The starting design is a 94-residue helical minibinder, modelled against the tRNA threonylcarbamoyladenosine biosynthesis protein TsaE from the Parcubacteria group.

Target sequence: MKFLSKNVEETAEIASNFAKATLANPNFEKNRAIVVGLYGELGSGKTTFMKYLAKAFGIEETIQSPTYVIEKIYELKDKSFKHLIHIDTYRIEKDEEMINLGWQEIISDSKNLVCIEWPEKVSGIMPHHTVIKFEHAGENERKISIT

Starting binder: MPEYYKKAFDQFPLLKPIALEALEKLYEKNKKPARRRQGIVVAYFMVKDMDAYRKGKMSEEELRKDYEEQKKGFPEFKPFLEDLFNKLLKKVKQ

The predicted pose of the binder on its target:
């Protein structure tokens, strides 16, 4: 699916609709997490999308800068998912770091929704996942594709 | 604490004993797996930063900036982070 977002509010709507679709189709029967990779350059809308995705799950906290917070786990009061796990791999240097921090336990738990910024940094260990690409399309416009 | 978490600290032999001692206390006081995992992740990256500082690859200003951001992002871990940071810094500066 491809979207042209003209402003923050349109990006927020895309994120909210993605959250609704995810809640309607949980991955319990596959014994694995739903993993979402957020691809795009700095300032391409990834953090804005993440902010409104988290808000759609009832998280009202300020989303912190991903540069200094590598992983944050949010407990959810939803029956389909127990955790939203926000990962920013910017500071990861080797796949082994993620593996030794329990990556396999995270991605094998169907109660987890895992959202990863900079997933190309760990491409060698990424499972099958939803690919969300963010591209600049003008000063305030973004192309967002979800596959 | 799972063995692969302990292995993650093998690359920081000077700092590993301090980190593992702090994490064993965290594990004992917190029974929720998500909270235990969060503590391990924040401790790992604090140790990684401290090791970079020790090796001259990170300034003290950069180290302290990262430390303050971790405390802001994880206010529930503030006492743990402060105690760990002080012990690590003392070790590096001796």
């Amino acid at each position: 699916m491809k979207f042209l977002s003209k402003n923050v509010e349109e990006t927020a709507e895309i994120a909210s609709n993605f959250a609704k679709a995810t809640l309607a189709n949980p991955n319990f029967e596959k014994n694995r997490a739903i993993v979402v990779g957020l691809y795009g350059e700095l300032g391409s809308g990834k953090t804005t999308f993440m902010k409104y995705l988290a808000k759609a799950f009832g998280i009202e906290e300020t989303i912190q800068s991903p540069t200094y917070v590598i992983e944050k786990i949010y407990e959810l009061k939803d029956k389909s998912f127990k955790h939203l796990i926000h990962i920013d791999t910017y500071r990861i240097e080797k796949d082994e770091e993620m593996i030794n921090l329990g990556w396999q336990e995270i991605i094998s738990d169907s109660k987890n929704l895992v959202c990863i910024e900079w997933p190309e940094k760990v491409s060698g260990i990424m499972p099958h996942h939803t690919v969300i690409k963010f591209e600049h399309a003008g000063e305030n416009e973004r192309k967002i594709s979800i596959t | 604490m799972p063995e692969y978490y302990k292995k993650a600290f093998d690359q920081f032999p000077l700092l590993k004993p301090i980190a593992l001692e702090a994490l064993e206390k965290l594990y004992e006081k917190n029974k929720k797996p998500a909270r235990r995992r969060q503590g391990i992740v924040v401790a790992y990256f604090m140790v990684k930063d401290m090791d970079a500082y020790r090796k001259g690859k990170m300034s003290e200003e950069e180290l302290r900036k990262d430390y303050e951001e971790q405390k802001k992002g994880f206010p529930e871990f503030k006492p743990f982070l402060e105690d760990l940071f002080n012990k690590l810094l003392k070790k590096v500066k001796q």

Every structure and outcome here comes from computation, with nothing measured at the bench.

The binder's third helix supplies most of the interface, running from a target strand at E71 and I73, past the hydrophobic I70 and L101, to a charged patch of R91, E93 and E97. On one side, binder helix 1 rests against the target's N100 to E105 stretch. On the other, helix 4 and the following loop meet target Y68, V69 and K72. This is the first working design, and it stays so until a variant outranks it.

Q: Binder Y44 hydrogen bonds to target E97 and lies against L101, while binder K48 forms salt bridges with target E93 and E97 and bonds to the R91 backbone. What does Y44F+K48I do?

A: It is predicted to diminish binding. F44 still meets target L101, but I48 finds no lasting partner. Removing both the hydroxyl and the amine probably leaves the acidic patch poorly matched.

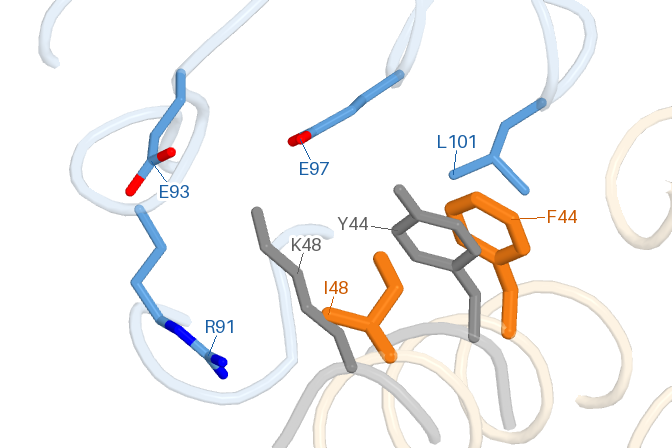
Y44F+K48I beside target R91, E93, E97 and L101, with old side chains gray, new ones orange and target residues blue. Here and below, any dashes link polar atoms that lie close in one sampled model; the text follows the consensus of the predictions, so the two can differ.

Q: In helix 4, binder E69 rests on target Y68. How does E69N fare?

A: Predicted affinity is about the same, and the change is set aside. N69 keeps the contact and adds a hydrogen bond to target Y68, without evident benefit.

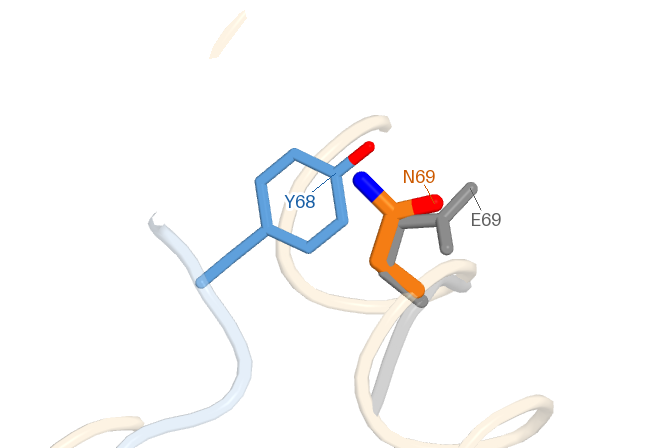
E69N next to target Y68.

Q: Binder R37, in helix 3, pairs with target E71, lies on I73 and I106, and bonds to the L101 backbone. Binder Y44 meets target E97 and L101. What about R37K+Y44V?

A: Predicted affinity is lower. K37 keeps the salt bridge and backbone bond but misses target I106, and V44 cannot bond to target E97. Binder A8 and K48 also lose target N100 and E93, respectively. Shorter reach at either changed position could be responsible.

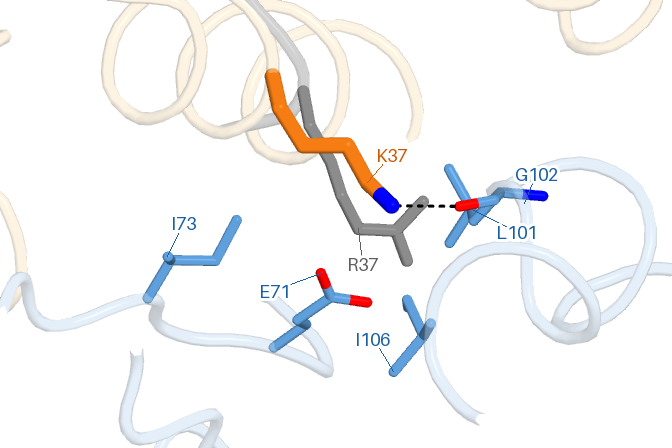
R37K among target E71, I73, L101 and I106.

Q: Binder D66, in helix 4, leans on target Y68. What happens when D66G removes its side chain?

A: Predicted binding holds level, so D66 stays. G66 only grazes target Y68, while binder A34 picks up target I73. The original contact seems dispensable.

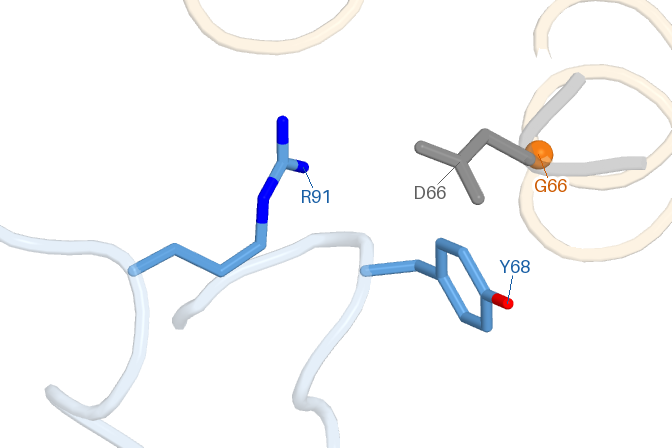
D66G with target Y68 and R91.

Q: Binder V42, in helix 3, has no consistent target partner, and binder E69 touches target Y68. What comes of V42N+E69N?

A: The pair is predicted to boost binding and enters the working design. N42 just brushes target V69, and N69 lies on target Y68, bonding to it through its own backbone. Binder F45 gains target V69, and binder Q70 replaces D66 against target Y68. Since E69N alone was neutral, V42N seems to matter, by itself or in combination, perhaps by reseating the binder on this loop.

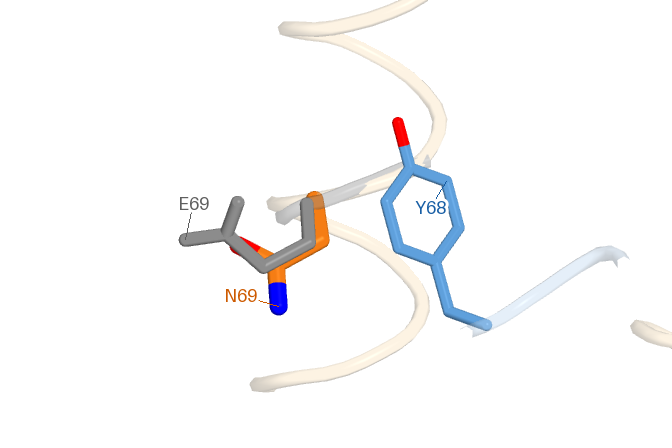
E69N beside target Y68.

Q: Binder Q11 sits in a loop and makes no regular contact with the target. Does Q11P matter?

A: Predicted affinity hardly moves, and the change is not kept. Proline also stays clear of the target, and the loop apparently tolerates its rigidity.

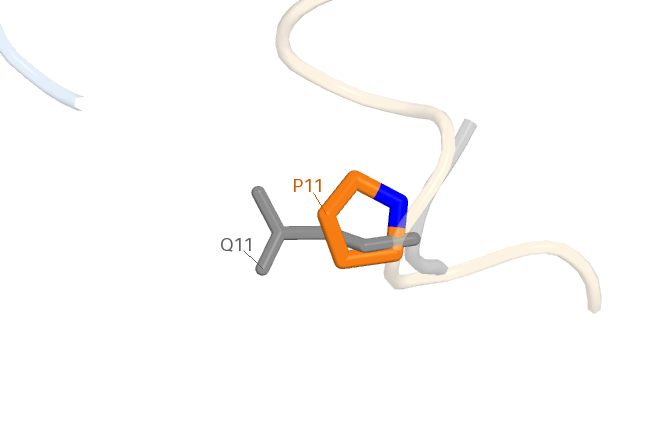
Q11P, with no target residue near enough to show.

Q: In helix 1, binder Y4 lies on target G102 and E105 and bonds to the latter. In helix 3, binder F45 touches target V69, I70, R91 and L101. How does Y4Q+F45Y compare?

A: Predicted affinity is higher, and both changes carry forward. Q4 only skims the target. Y45 retains most of the ring's packing and takes over the hydrogen bond to target E97 from binder Y44. With one bond traded and another lost, the contacts do not clearly explain the gain, and neither change can take sole credit.

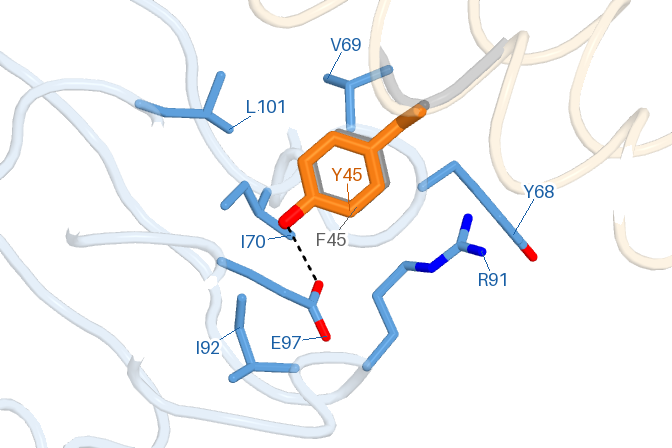
F45Y among target V69, I70, R91, E97 and L101.

Q: Binder I40, in helix 3, grazes target L101, and binder D66 now forms a salt bridge with target R91. What does I40Q+D66E do?

A: This variant is predicted to diminish binding. Q40 remains at the fringe of target L101, while E66 lies on target Y68 and gives up the bridge. The cost may come from that lost pairing or from placing a polar amide near leucine.

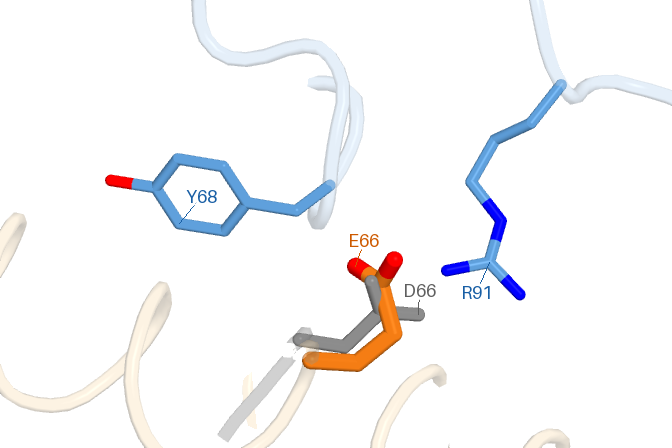
D66E with target Y68 and R91.

Q: Binder R37 spans target E71, I73, L101 and I106, and binder Y45 meets target V69, I70, E97 and L101. What follows from R37Y+Y45W?

A: Predicted affinity is lower. Y37 reaches the same residues, but a hydrogen bond replaces the salt bridge. W45 exchanges target L101 and E97 for R91 and I92, and binder Y5 loses a bond to target E105. The missing charge and the larger ring are both plausible causes.

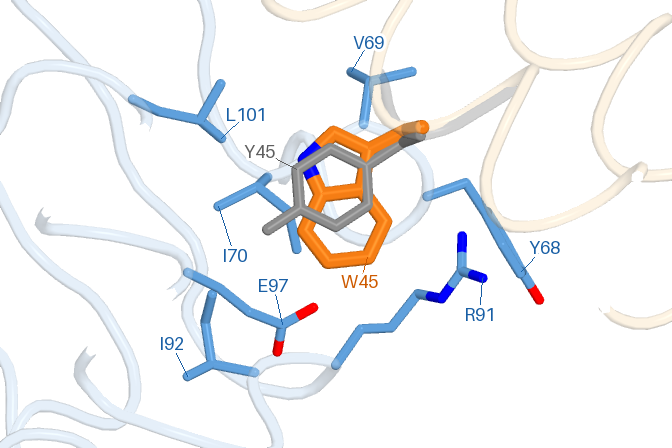
Y45W among target V69, I70, R91 and I92.

Q: Binder F74, in the loop after helix 4, rests on target V69 and K72, while binder R37 reaches from target E71 to I106. How does R37K+F74L fare?

A: The combination is predicted to diminish binding. L74 keeps both partners, K37 again misses target I106, and binder D49 loses its salt bridge to target R91. Charge alone may not substitute for arginine's length and flat tip, though losing the aromatic ring could also contribute.

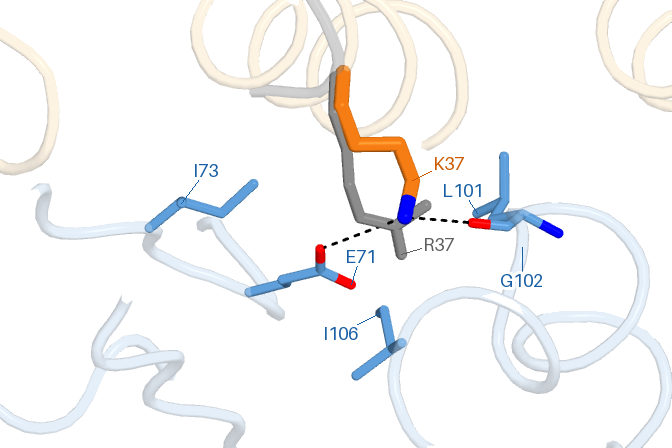
R37K beside target E71, I73, L101 and I106.

Q: Binder I40 makes only glancing contact with target L101. What is the effect of I40W?

A: Predicted affinity falls. W40 does settle on target L101, but binder Y5 loses target L101 and E105, and binder A8 loses target N100. The bulky ring probably gains its contact by displacing helix 1.

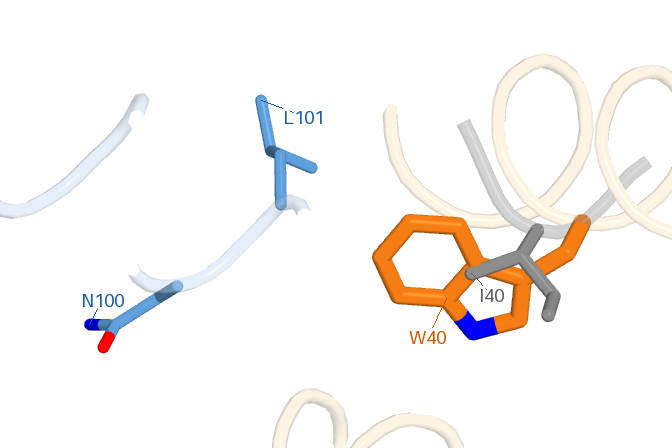
I40W near target N100 and L101.

Q: Binder Y5, in helix 1, covers target L101 and bonds to E105, while the binder's loop residue K32 pairs with target E75. What about Y5W+K32M?

A: Together they are predicted to diminish binding. W5 has no stable hold on the target, and uncharged M32 scarcely reaches target E75. Tyrosine's ring and hydroxyl likely suit a leucine beside a glutamate, although the lost salt bridge may share the blame.

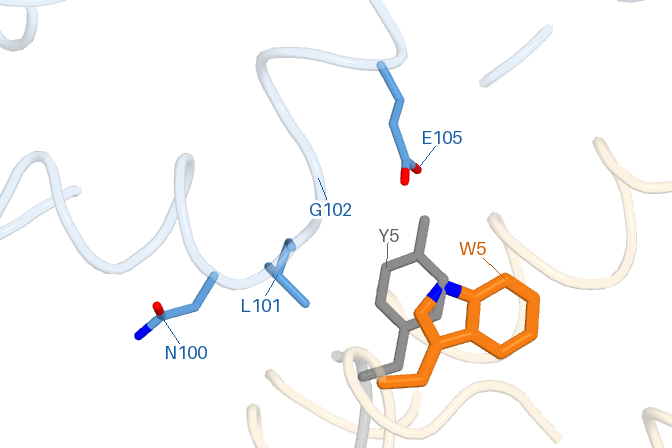
Y5W with target N100, L101, G102 and E105.

Q: Binder K48 bridges target E93 and E97, and binder Q70, in helix 4, touches target V69. What does K48Y+Q70I bring?

A: Predicted affinity is essentially unchanged, and the working design stands. Y48 hydrogen bonds to target E93, and I70 lies on target Y68 and V69. New packing may offset the lost salt bridges, which include that of binder D66 with target R91.

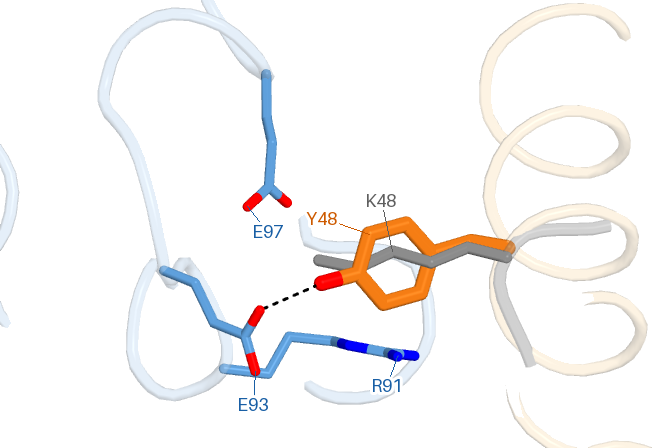
K48Y facing target R91, E93 and E97.

Q: In helix 3, binder Q38 bonds to the backbone of target E71 and I73, and binder D49 pairs with target R91. How does Q38F+D49W compare?

A: It has lower predicted affinity. F38 loses hold of the strand, and W49 lies against target R91 with no charge to offer. Glutamine's amide can both donate and accept hydrogen bonds, which probably suits exposed backbone better than a ring does, but either change could be costly.

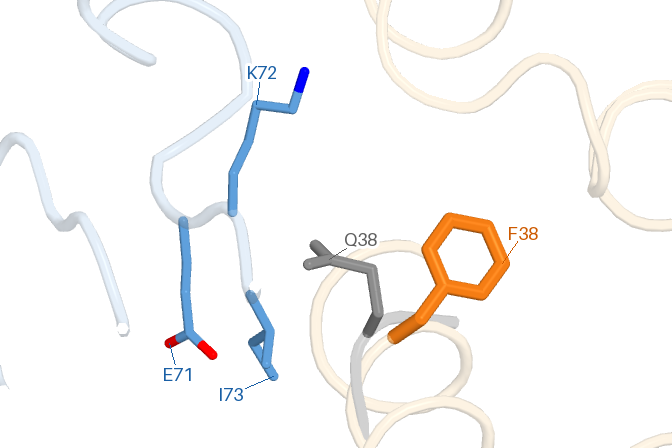
Q38F alongside target E71, K72 and I73.

Q: Binder V41, in the middle of helix 3, sits against target E71, and binder Q70 against target V69. What happens with V41K+Q70F?

A: Predicted affinity is far lower. K41 forms a salt bridge with target E71 and touches L101, and F70 covers target Y68 and V69. However, binder R37 loses its bond to the target L101 backbone, binder A8 and D66 lose contacts, and binder K48 comes near the like charge of target R91. A long, charged side chain may disrupt the snug centre, though F70's part cannot be separated.

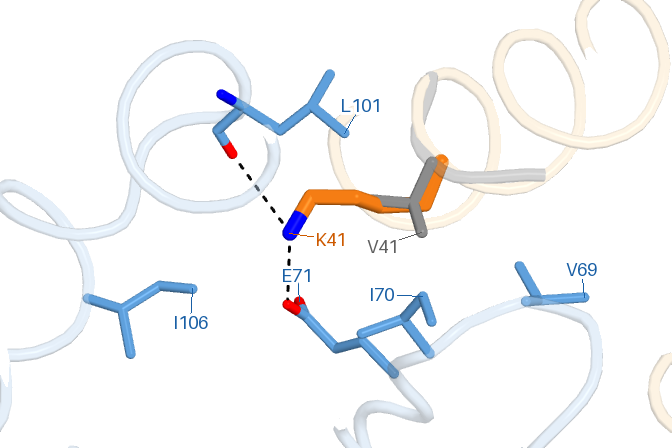
V41K among target V69, I70, E71 and L101.

Q: The ring of binder F74 lies on target V69 and K72. What does F74Q do?

A: The change is predicted to diminish binding. Q74 touches the same pair, but binder Y45 loses target V69 and binder D49 loses its bridge to target R91. An amide is probably a poorer cover for valine and for lysine's hydrocarbon stem.

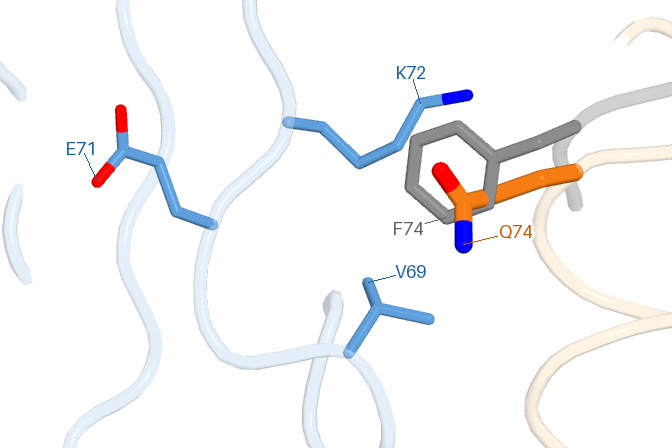
F74Q beside target V69, E71 and K72.

Q: Binder Y45 contacts target V69, I70 and L101 and bonds to E97. What is the result of Y45A?

A: Alanine is predicted to boost binding, and it joins the working design. A45 touches only target V69, but binder Y44 now lies on target I70 and regains its bond to E97, while binder N42 closes on target V69. The freed space seems to let these neighbours fit better, outweighing lost salt bridges from binder K32 to target E75 and binder K48 to target E93.

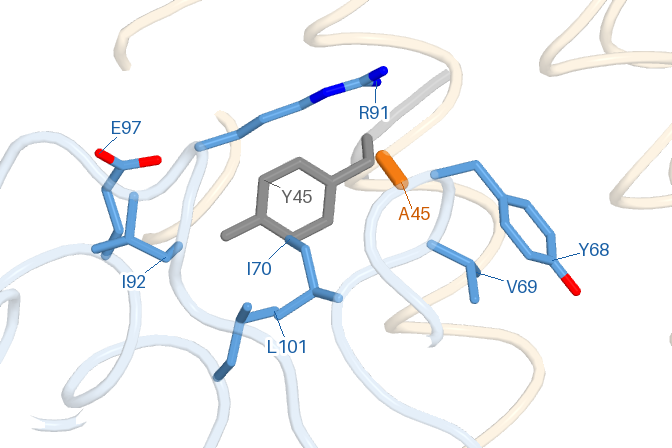
Y45A among target V69, I70, E97 and L101.

Q: Binder Y5 holds target L101 and E105, and binder R37 engages target E71, I73, I106 and the L101 backbone. How does Y5I+R37W fare?

A: Predicted affinity is lower, so neither change is kept. I5 merely brushes target N100 and L101. W37 retains target I73 and the backbone bond but loses E71 and I106. Neither new side chain engages its predecessor's glutamate, which may explain the drop.

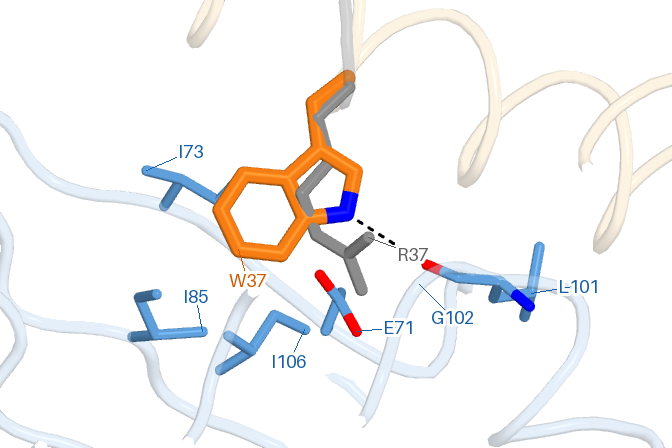
R37W with target E71, I73, L101 and I106.

The best design overall carries Y4Q+V42N+F45A+E69N relative to the start. Its predicted affinity is far higher, and its interface is modelled with confidence.

Final binder: MPEQYKKAFDQFPLLKPIALEALEKLYEKNKKPARRRQGIVNAYAMVKDMDAYRKGKMSEEELRKDYENQKKGFPEFKPFLEDLFNKLLKKVKQ

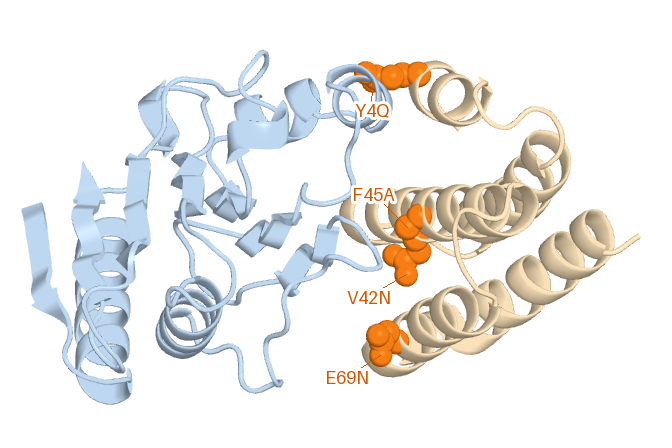
The whole final complex, with the target pale blue, the binder pale orange and side chains that differ from the start as orange spheres.

Against this target, the predictions favor a third helix with arginine at 37 to span target E71 and its hydrophobic neighbours, glutamine at 38 for the strand backbone, compact valine at 41, and tyrosine at 44 for target I70, E97 and L101. Binder K48 and D49 complement the charged patch, though tyrosine at 48 is tolerated alongside Q70I. Most of these preferences rest on paired changes, whereas the advantage of alanine over tyrosine at 45 is seen in isolation.

On the flanks, the predictions favor binder Y5 against target L101 and E105, an aromatic ring at 74 over target V69 and K72, and asparagines at 42 and 69 together along the target's Y68 and V69 loop. They disfavor bulk at binder position 40, a polar replacement at 74, stripping the polar groups that meet the target's glutamates and backbone, and above all V41K+Q70F. An added contact appears to be worth little if it unseats its neighbours.